# Substitutions in a minibinder against a Bacteroidota PH domain-containing protein

The target is a PH domain-containing protein from Bacteroidota, possibly a single domain of it.

Target sequence: MFKKLFSSNKSVLSNAEVEAAMTTVDGVKLGESDDMLLYGGFQELNDYLFFEALFVSKKSFKTMDGATIIFKSSKGDLTLPSSIQEFECEYAKPLQRHVAQVSFDIDKSGIKKIQAKSYDSVEFKVKKKVFNLLNVK

Starting binder sequence: SEDRRRIREIIDELYEKNYEILRNSSNSFMQAALIKMEEVMREVSDDEEKLSFLISLDKIVERYLKEGFFSFPI

Structure prediction before any mutation:
Amino acid sequence: MFKKLFSSNKSVLSNAEVEAAMTTVDGVKLGESDDMLLYGGFQELNDYLFFEALFVSKKSFKTMDGATIIFKSSKGDLTLPSSIQEFECEYAKPLQRHVAQVSFDIDKSGIKKIQAKSYDSVEFKVKKKVFNLLNVK
Amino acid sequence: SEDRRRIREIIDELYEKNYEILRNSSNSFMQAALIKMEEVMREVSDDEEKLSFLISLDKIVERYLKEGFFSFPI
């Protein structure tokens, strides 16, 4: 059920207000910066495993050359390539954010690292743009 | 055998159904699933393994068509 925002006097929603409006996100929050929220989940298709990322961003991005997400840790980085080459954001006017769902190739050890939140930060690289997010609890 | 012919017929039916759905979707997972389905059809020789994959794919595609993976107001 969608909840209405109490924002008659506001010109731009905060990340917190955006999250409140996202009442049915079927994923776990994995990272945040001023510019971007990251939610994620996993999907199994027999022998193939996917990390499904939902990016909710103040800034748009678009690519025909894929993208990379890196879960950074003092014990080593987990680098995941996007499963497809071409994708772009869609603007979600009620959220005042650009939204993209992007699939990444992953294996079981990578899933365990993300589920355990065994990382300090996340770097999302798409074309010439780099988004850096801090881990969340 | 009749069982092997039936399995191949189900494989063909599931492939044709999901191919059209997947190729026409702009969703990232649906496009990734298309890539993997084509790989399985090309490289897996065991029909029971193909069938197992296609049954799993069909259920996931149906769920995504009905619910999506992430839901929010747009």

All structures and binding outcomes described here are computed predictions, and none has been measured.

## 1. Candidate F72N+P73I

With F72N+P73I, the modelled interaction is stronger than in the starting design. In binder helix 4, Phe72 rests against the target's Leu54 and Val99, while Pro73 only grazes the target. Neither replacement holds a consistent contact in this candidate, although binder Ser56 gains a hydrogen bond to target Asn46. The local contacts do not explain the improvement. Both substitutions are carried forward.

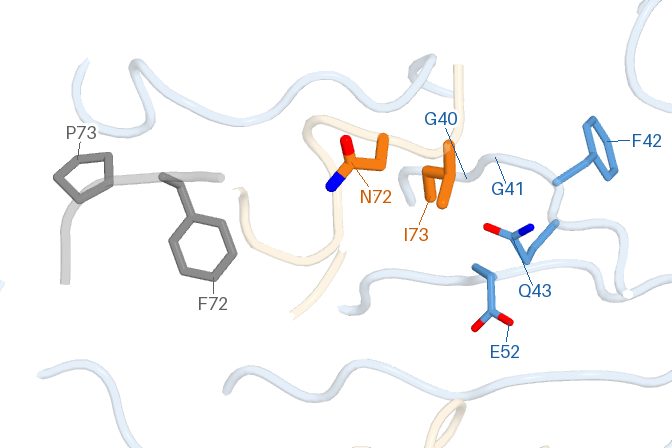
F72N+P73I near target Gly40, Gly41, Phe42, Gln43 and Glu52, with the old binder laid onto the new pose, old side chains in gray, new ones in orange and target residues in blue. Only one of the repeated predictions is pictured each time, with dashes for its possible hydrogen bonds; the text follows the consensus of the predictions, so the two can differ.

## 2. Candidate S28R

By the model, S28R makes binding far less likely than for the best design so far. Ser28, in binder helix 2, sits against target Val102 and hydrogen-bonds to both the backbone and side chain of target Ser103. With arginine, the binder cannot be placed reliably. A long, charged side chain probably cannot fit where the small hydroxyl makes these close bonds, and Ser28 stays.

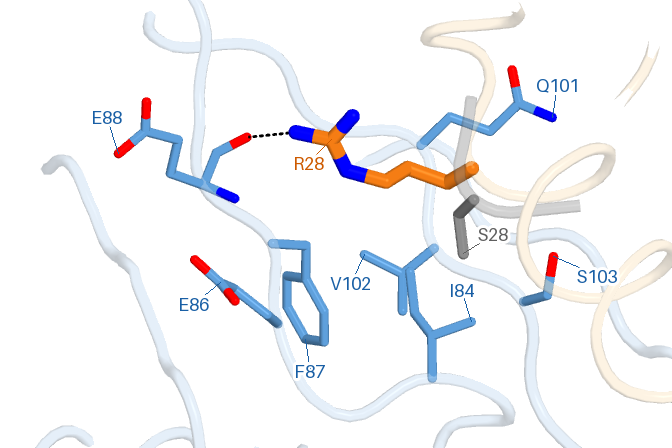
S28R with target Ile84, Phe87, Gln101, Val102 and Ser103.

## 3. Candidate I7T+F29L+I60L

I7T+F29L+I60L strengthens the modelled interaction. In binder helix 2, Leu29 keeps the phenylalanine's contacts with target Gln43, Phe50 and Glu52, and its backbone hydrogen bond to target Ser103, so an aromatic ring appears unnecessary. In helix 3, binder Leu60 retains target Leu45 but gives up Gln43. Binder position 7 has no lasting target contact in either form.

Elsewhere, binder Lys36 gains a salt bridge with target Asp105, and binder Ser56 settles against target Asn46. Binder Tyr64 loses a hydrogen bond to target Gln43, and binder Phe69 leaves target Glu52. The new charge pair may outweigh these losses, but no single substitution can be credited. All three are carried forward.

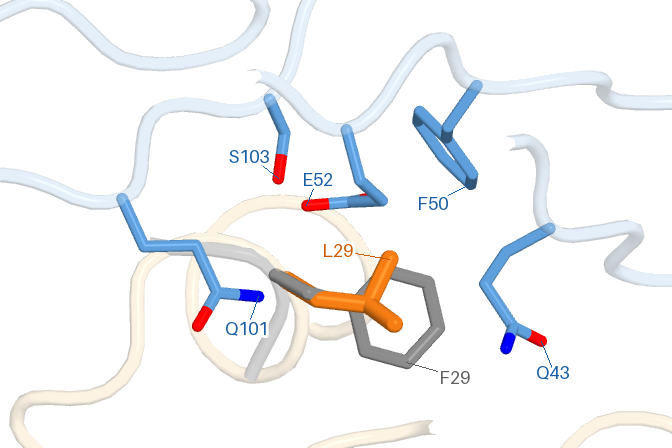
F29L with target Gln43, Phe50, Glu52, Gln101 and Ser103.

## 4. Candidate N27S+S28F+K36I

N27S+S28F+K36I is much less likely to bind, by the model, and is discarded. In the best design so far, binder Asn27 brushes target Gln101, binder Ser28 bonds to target Ser103, and binder Lys36 lies across target Tyr48 and Phe50 while pairing with Asp105. The candidate has no dependable bound structure. Phenylalanine replaces a hydroxyl with bulk, echoing S28R, and isoleucine cannot form a salt bridge, so either could be responsible.

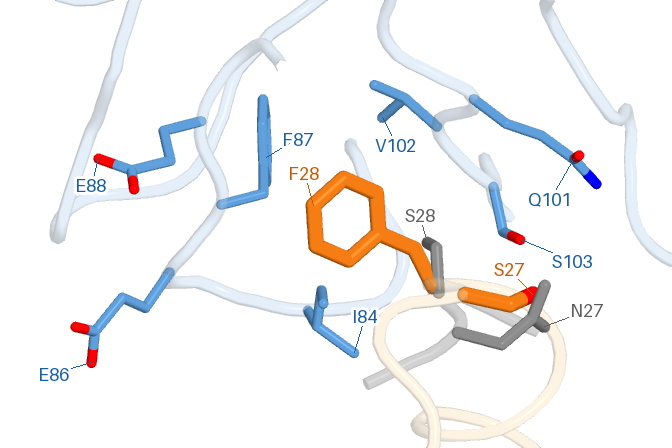
N27S+S28F with target Ile84, Phe87, Gln101, Val102 and Ser103.

## 5. Candidate L29A+K36E+L57N

The predicted chance of binding falls sharply with L29A+K36E+L57N, which is not kept. Its placement is uncertain, but the earlier contacts suggest reasons. Binder Ala29 offers less surface to target Phe50, binder Glu36 would face the like charge of target Asp105, and binder Asn57 would put a polar amide where leucine meets target Leu45. These effects cannot be separated.

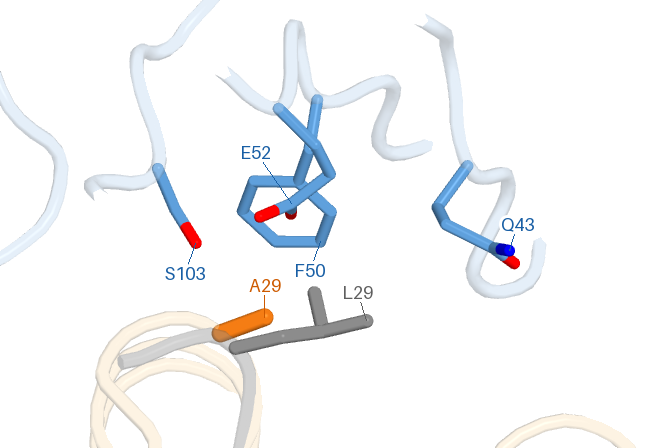
L29A with target Gln43, Phe50, Glu52 and Ser103, the candidate laid onto the earlier design's pose.

## 6. Candidate A33T+K36H

Under A33T+K36H the modelled interaction gets weaker, and the pair is dropped. Binder Thr33 meets target Leu45 more fully than alanine does. Binder His36 still lies against target Tyr48 and Phe50, but the salt bridge to Asp105 is gone. Histidine is shorter than lysine and mostly uncharged, making the lost charge pair a plausible cause, though threonine may contribute.

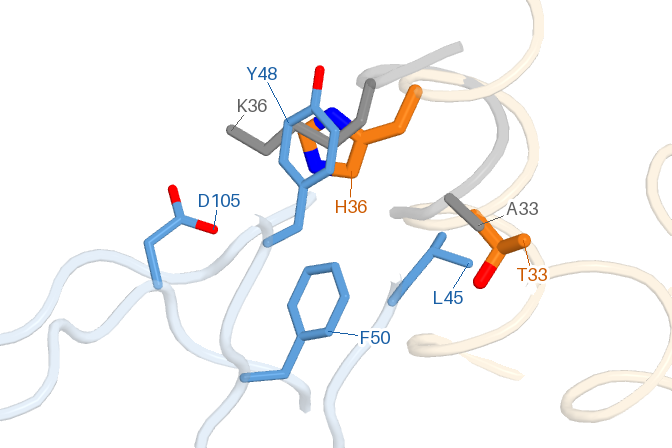
A33T+K36H with target Leu45, Tyr48, Phe50 and Asp105.

## 7. Candidate E39K

E39K gives a stronger modelled interaction. Glutamate and lysine alike only skim target Tyr48 from this position in binder helix 2, so direct contacts do not explain the gain. The charge reversal may suit a target face that carries acidic residues such as Asp47 and Asp105, although no new salt bridge appears. Lys39 joins the best design so far.

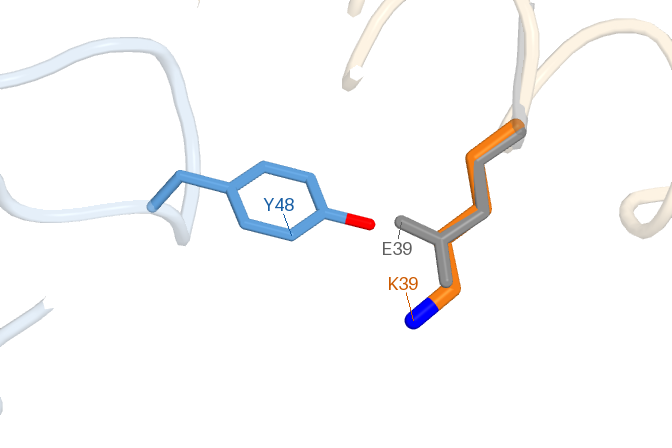
E39K beside target Tyr48.

## 8. Candidate L57K+L60I+F69E

The model rates L57K+L60I+F69E far less likely to bind, and it is set aside. Beforehand, binder Leu57 and Leu60 cover target Leu45, and binder Phe69 leans on target Gln101. Afterwards, no trustworthy arrangement emerges. Introducing charges at nonpolar contacts seems more disruptive than restoring the starting isoleucine at binder position 60, but the substitutions are not tested separately.

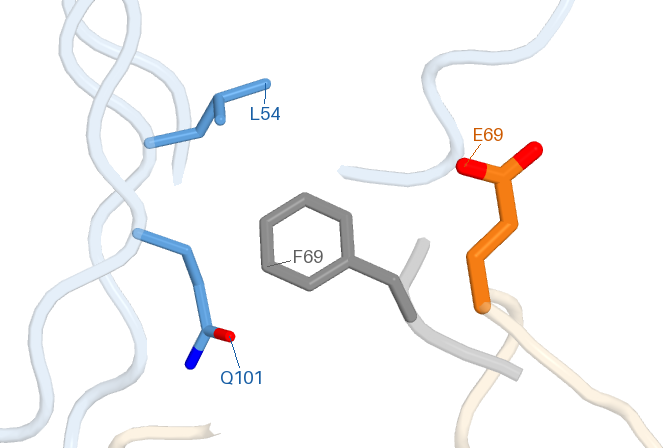
F69E with target Leu54 and Gln101, the candidate laid onto the earlier design's pose.

## 9. Candidate I10E+I11V+E62D

I10E+I11V+E62D leaves the modelled interaction about the same. Binder positions 10 and 11 in helix 1, and 62 in helix 3, have no persistent target contact before or after. Binder Phe69 loses its contact with target Gln101 at no evident cost. The best design so far is retained.

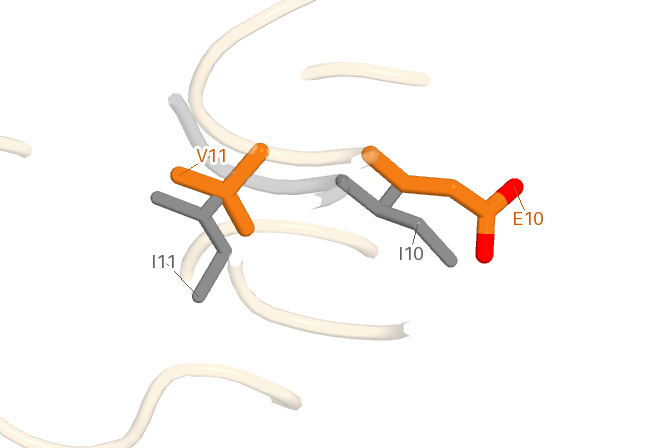
I10E+I11V, with no target residue close enough to draw.

## 10. Candidate K39S+L60M+F69L

A weaker modelled interaction follows from K39S+L60M+F69L, so it goes no further. Binder Ser39 loses lysine's charge and its light contact with target Tyr48. Binder Met60 still meets target Leu45, whereas the smaller Leu69 hardly reaches target Gln101. Given E39K, the missing charge may matter, but the other substitutions could share the cost.

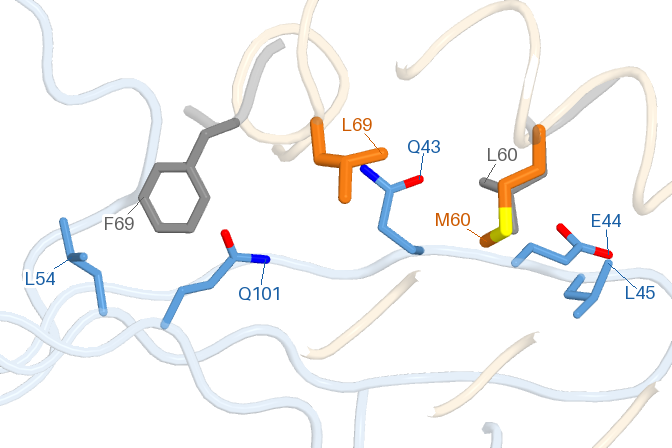
L60M+F69L with target Gln43, Glu44, Leu45, Leu54 and Gln101.

## 11. Candidate L29V+A32K+F69L

With L29V+A32K+F69L, binding becomes much less likely by the model, and none of the three is kept. In the best design so far, binder Leu29 and Ala32 both touch target Phe50, and binder Phe69 touches target Gln101. The candidate cannot be positioned with any certainty. Lysine may be too large for the space alanine occupies, while the shorter, beta-branched valine may fill leucine's site poorly.

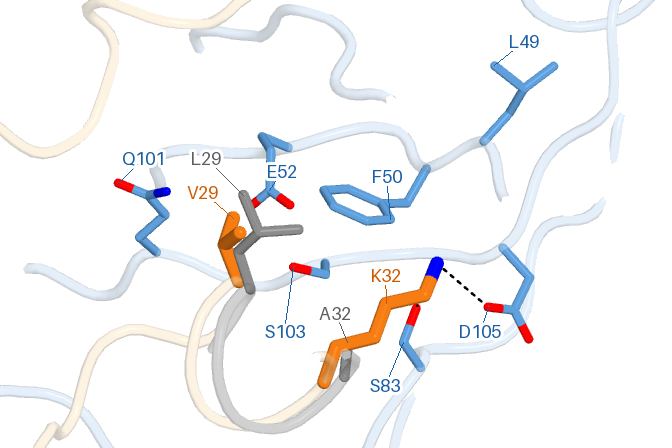
L29V+A32K with target Phe50, Glu52, Ser83, Ser103 and Asp105.

## 12. Candidate L57I+L60V

L57I+L60V weakens the modelled interaction, and both leucines stay. The new residues still contact target Leu45, and binder Val60 also reaches target Gln43. Nearby, binder Phe53 and Ser56 no longer rest on target Asn46. Ser56 meets target Leu45 instead, and binder Ser52 gains a hydrogen bond to Asn46. Beta-branched residues favor helices less than leucine does and may seat helix 3 differently, which suggests that hydrophobicity alone is insufficient.

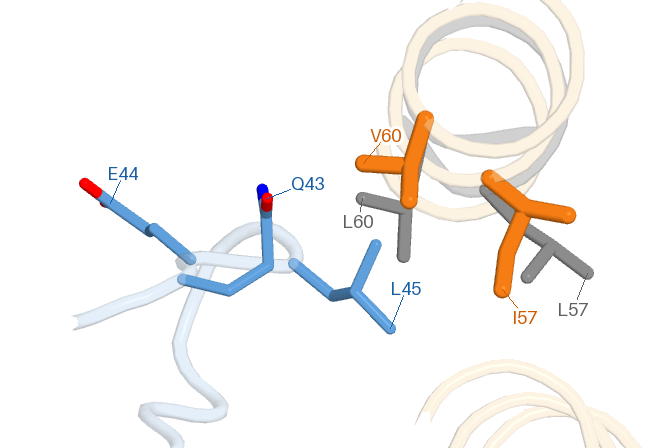
L57I+L60V with target Gln43, Glu44 and Leu45.

## 13. Candidate E2L+E62D

By the model, E2L+E62D is about as likely to bind as the best design so far, and it is not adopted. Neither binder position engages the target consistently in either form. The contact between binder Phe69 and target Gln101 again disappears, suggesting that it contributes little.

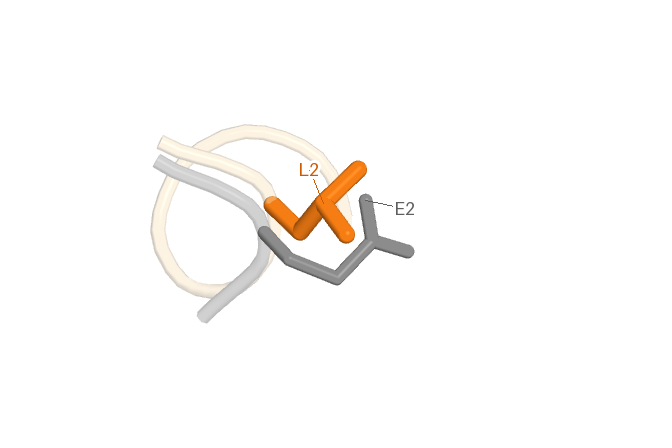
E2L, with no target residue near enough to show.

## 14. Candidate R23K+E62D

The modelled interaction is essentially unchanged by R23K+E62D. Both substitutions preserve charge, in binder helices 1 and 3 respectively, and neither the old nor the new side chains hold a target contact. They are not carried forward.

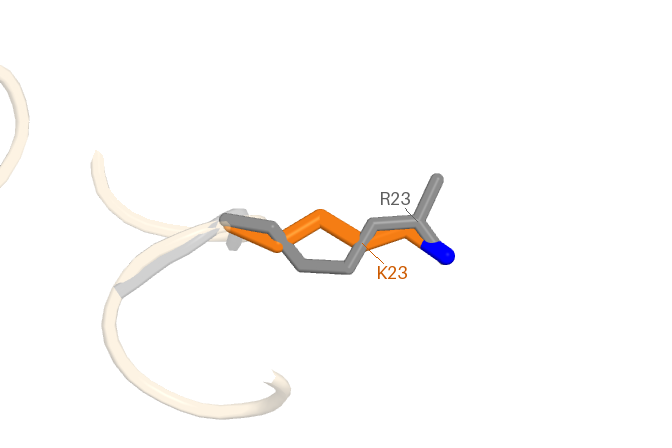
R23K, with no target residue within drawing distance.

## 15. Candidate K50R

K50R makes no appreciable difference to the modelled interaction. One positive side chain replaces another in binder helix 3, and neither maintains contact with the target. The binder keeps Lys50.

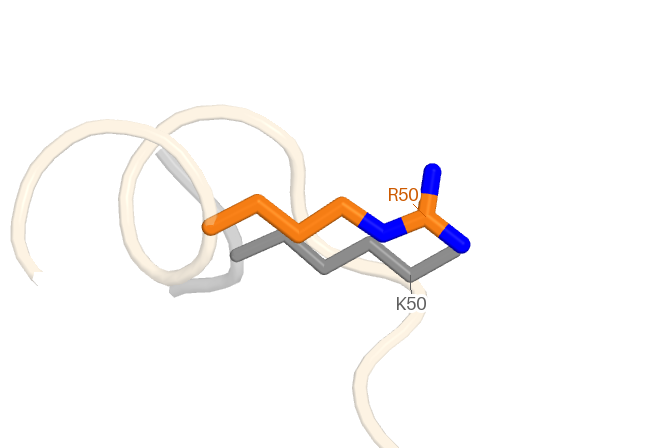
K50R, with no target residue close enough to appear.

## 16. Candidate S28M+R63I+F70A

The modelled interaction gets far weaker with S28M+R63I+F70A, which is discarded. Binder Met28 lies against target Ile84, Phe87 and Gln101, in place of serine's contacts with Val102 and Ser103. Binder Ile63 cannot make arginine's hydrogen bond to target Gln43, and binder position 70 moves from target Leu54 to Asp26.

The whole binder shifts. Its Val40 gains contact with target Tyr48, but its Leu29 loses the backbone bond to target Ser103, and its Asn27 and Phe69 lose their interactions with target Gln101. This fits a need for a small residue at binder position 28, although the other substitutions may add to the loss.

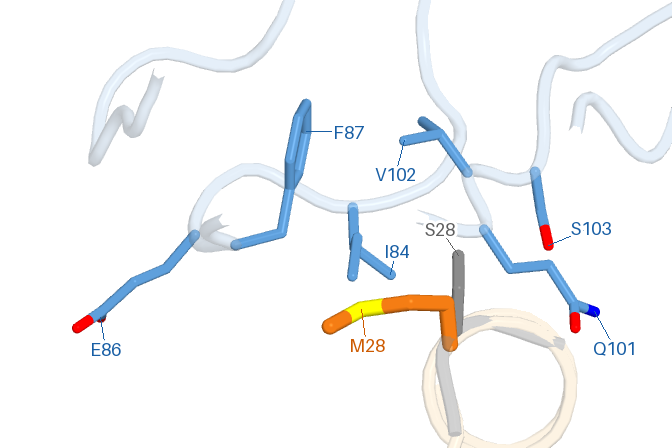
S28M with target Ile84, Phe87, Gln101, Val102 and Ser103.

## 17. Candidate E62D

With E62D alone, the modelled interaction holds level. The acidic binder side chain shortens by one carbon and has no regular target partner at either length, consistent with the earlier combinations containing it. Glu62 remains.

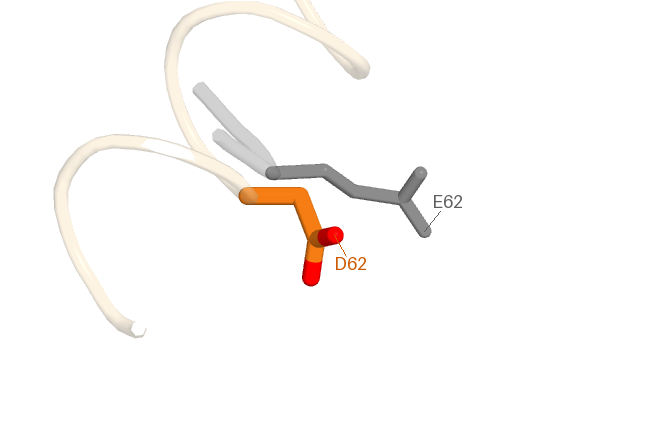
E62D, with no target residue near enough to draw.

## 18. Candidate A32G+L57V

A32G+L57V is less likely to bind, by the model, and is not retained. Lacking alanine's methyl group, binder Gly32 only grazes target Phe50, along with Ser83 and Ile84. Binder Val57 still meets target Leu45. Binder Phe53 and Ser56 stop packing against target Asn46, while binder Ser52 and Ser56 gain hydrogen bonds to it and binder Lys39 settles onto target Tyr48. These gains apparently fail to offset two smaller residues that are both less suited to helices.

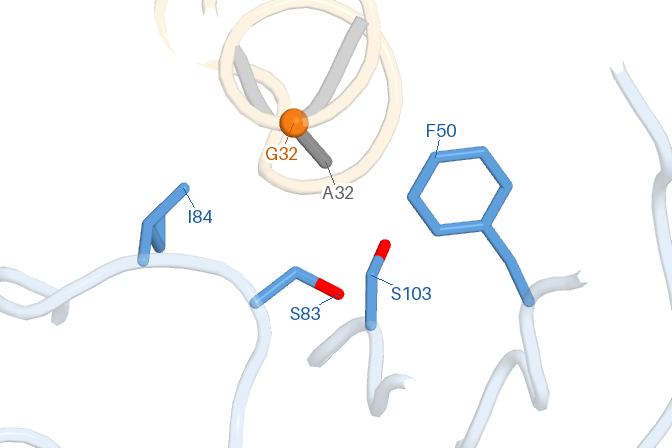
A32G with target Phe50, Ser83, Ile84 and Ser103.

## The final design and what the target favors

The best design overall is candidate 7, which carries I7T+F29L+E39K+I60L+F72N+P73I relative to the start. Its modelled interaction is far stronger than the starting design's, and its interface is predicted with confidence.

Final binder sequence: SEDRRRTREIIDELYEKNYEILRNSSNSLMQAALIKMEKVMREVSDDEEKLSFLISLDKLVERYLKEGFFSNII

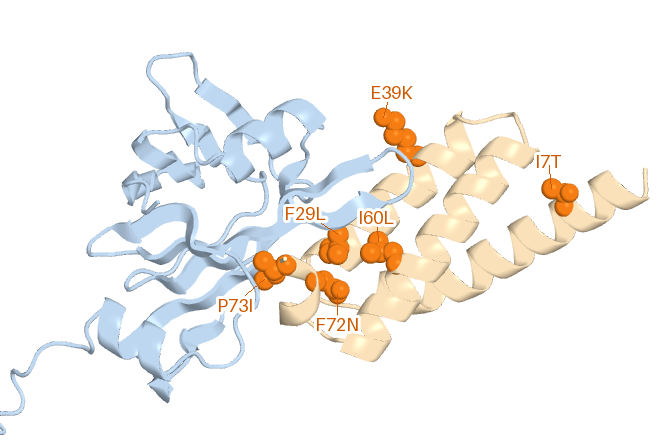
The whole final complex, with the target in pale blue, the binder in pale orange and side chains that differ from the start as orange spheres.

The predictions favor an interface carried by binder helices 2 and 3. In helix 2, they favor a small hydroxyl at position 28 to bond with target Ser103, leucine at 29 and alanine at 32 against target Phe50, and lysine at 36 to cross target Tyr48 and Phe50 and pair with Asp105. Lysine is preferred to glutamate at binder position 39. In helix 3, they favor leucines at 57 and 60 over target Leu45, flanked by binder Phe53 against target Leu45, Asn46 and Tyr48, and by binder Arg63 bonding to target Gln43.

Around this core, binder Gln31 and Ile35 meet target Ile84, binder Asn27 and Phe69 meet target Gln101, and binder Phe70 and Ile73 meet target Leu54 in the final model. Conservative exchanges outside the interface make little predicted difference.

The predictions disfavor bulk at binder position 28, lysine or glycine at 32, loss of the positive charge at 36, and smaller, polar or beta-branched replacements for the leucines at 29, 57 and 60. Only the preferences at 28 and 39 are supported by single substitutions, so the others remain inferences from combined changes.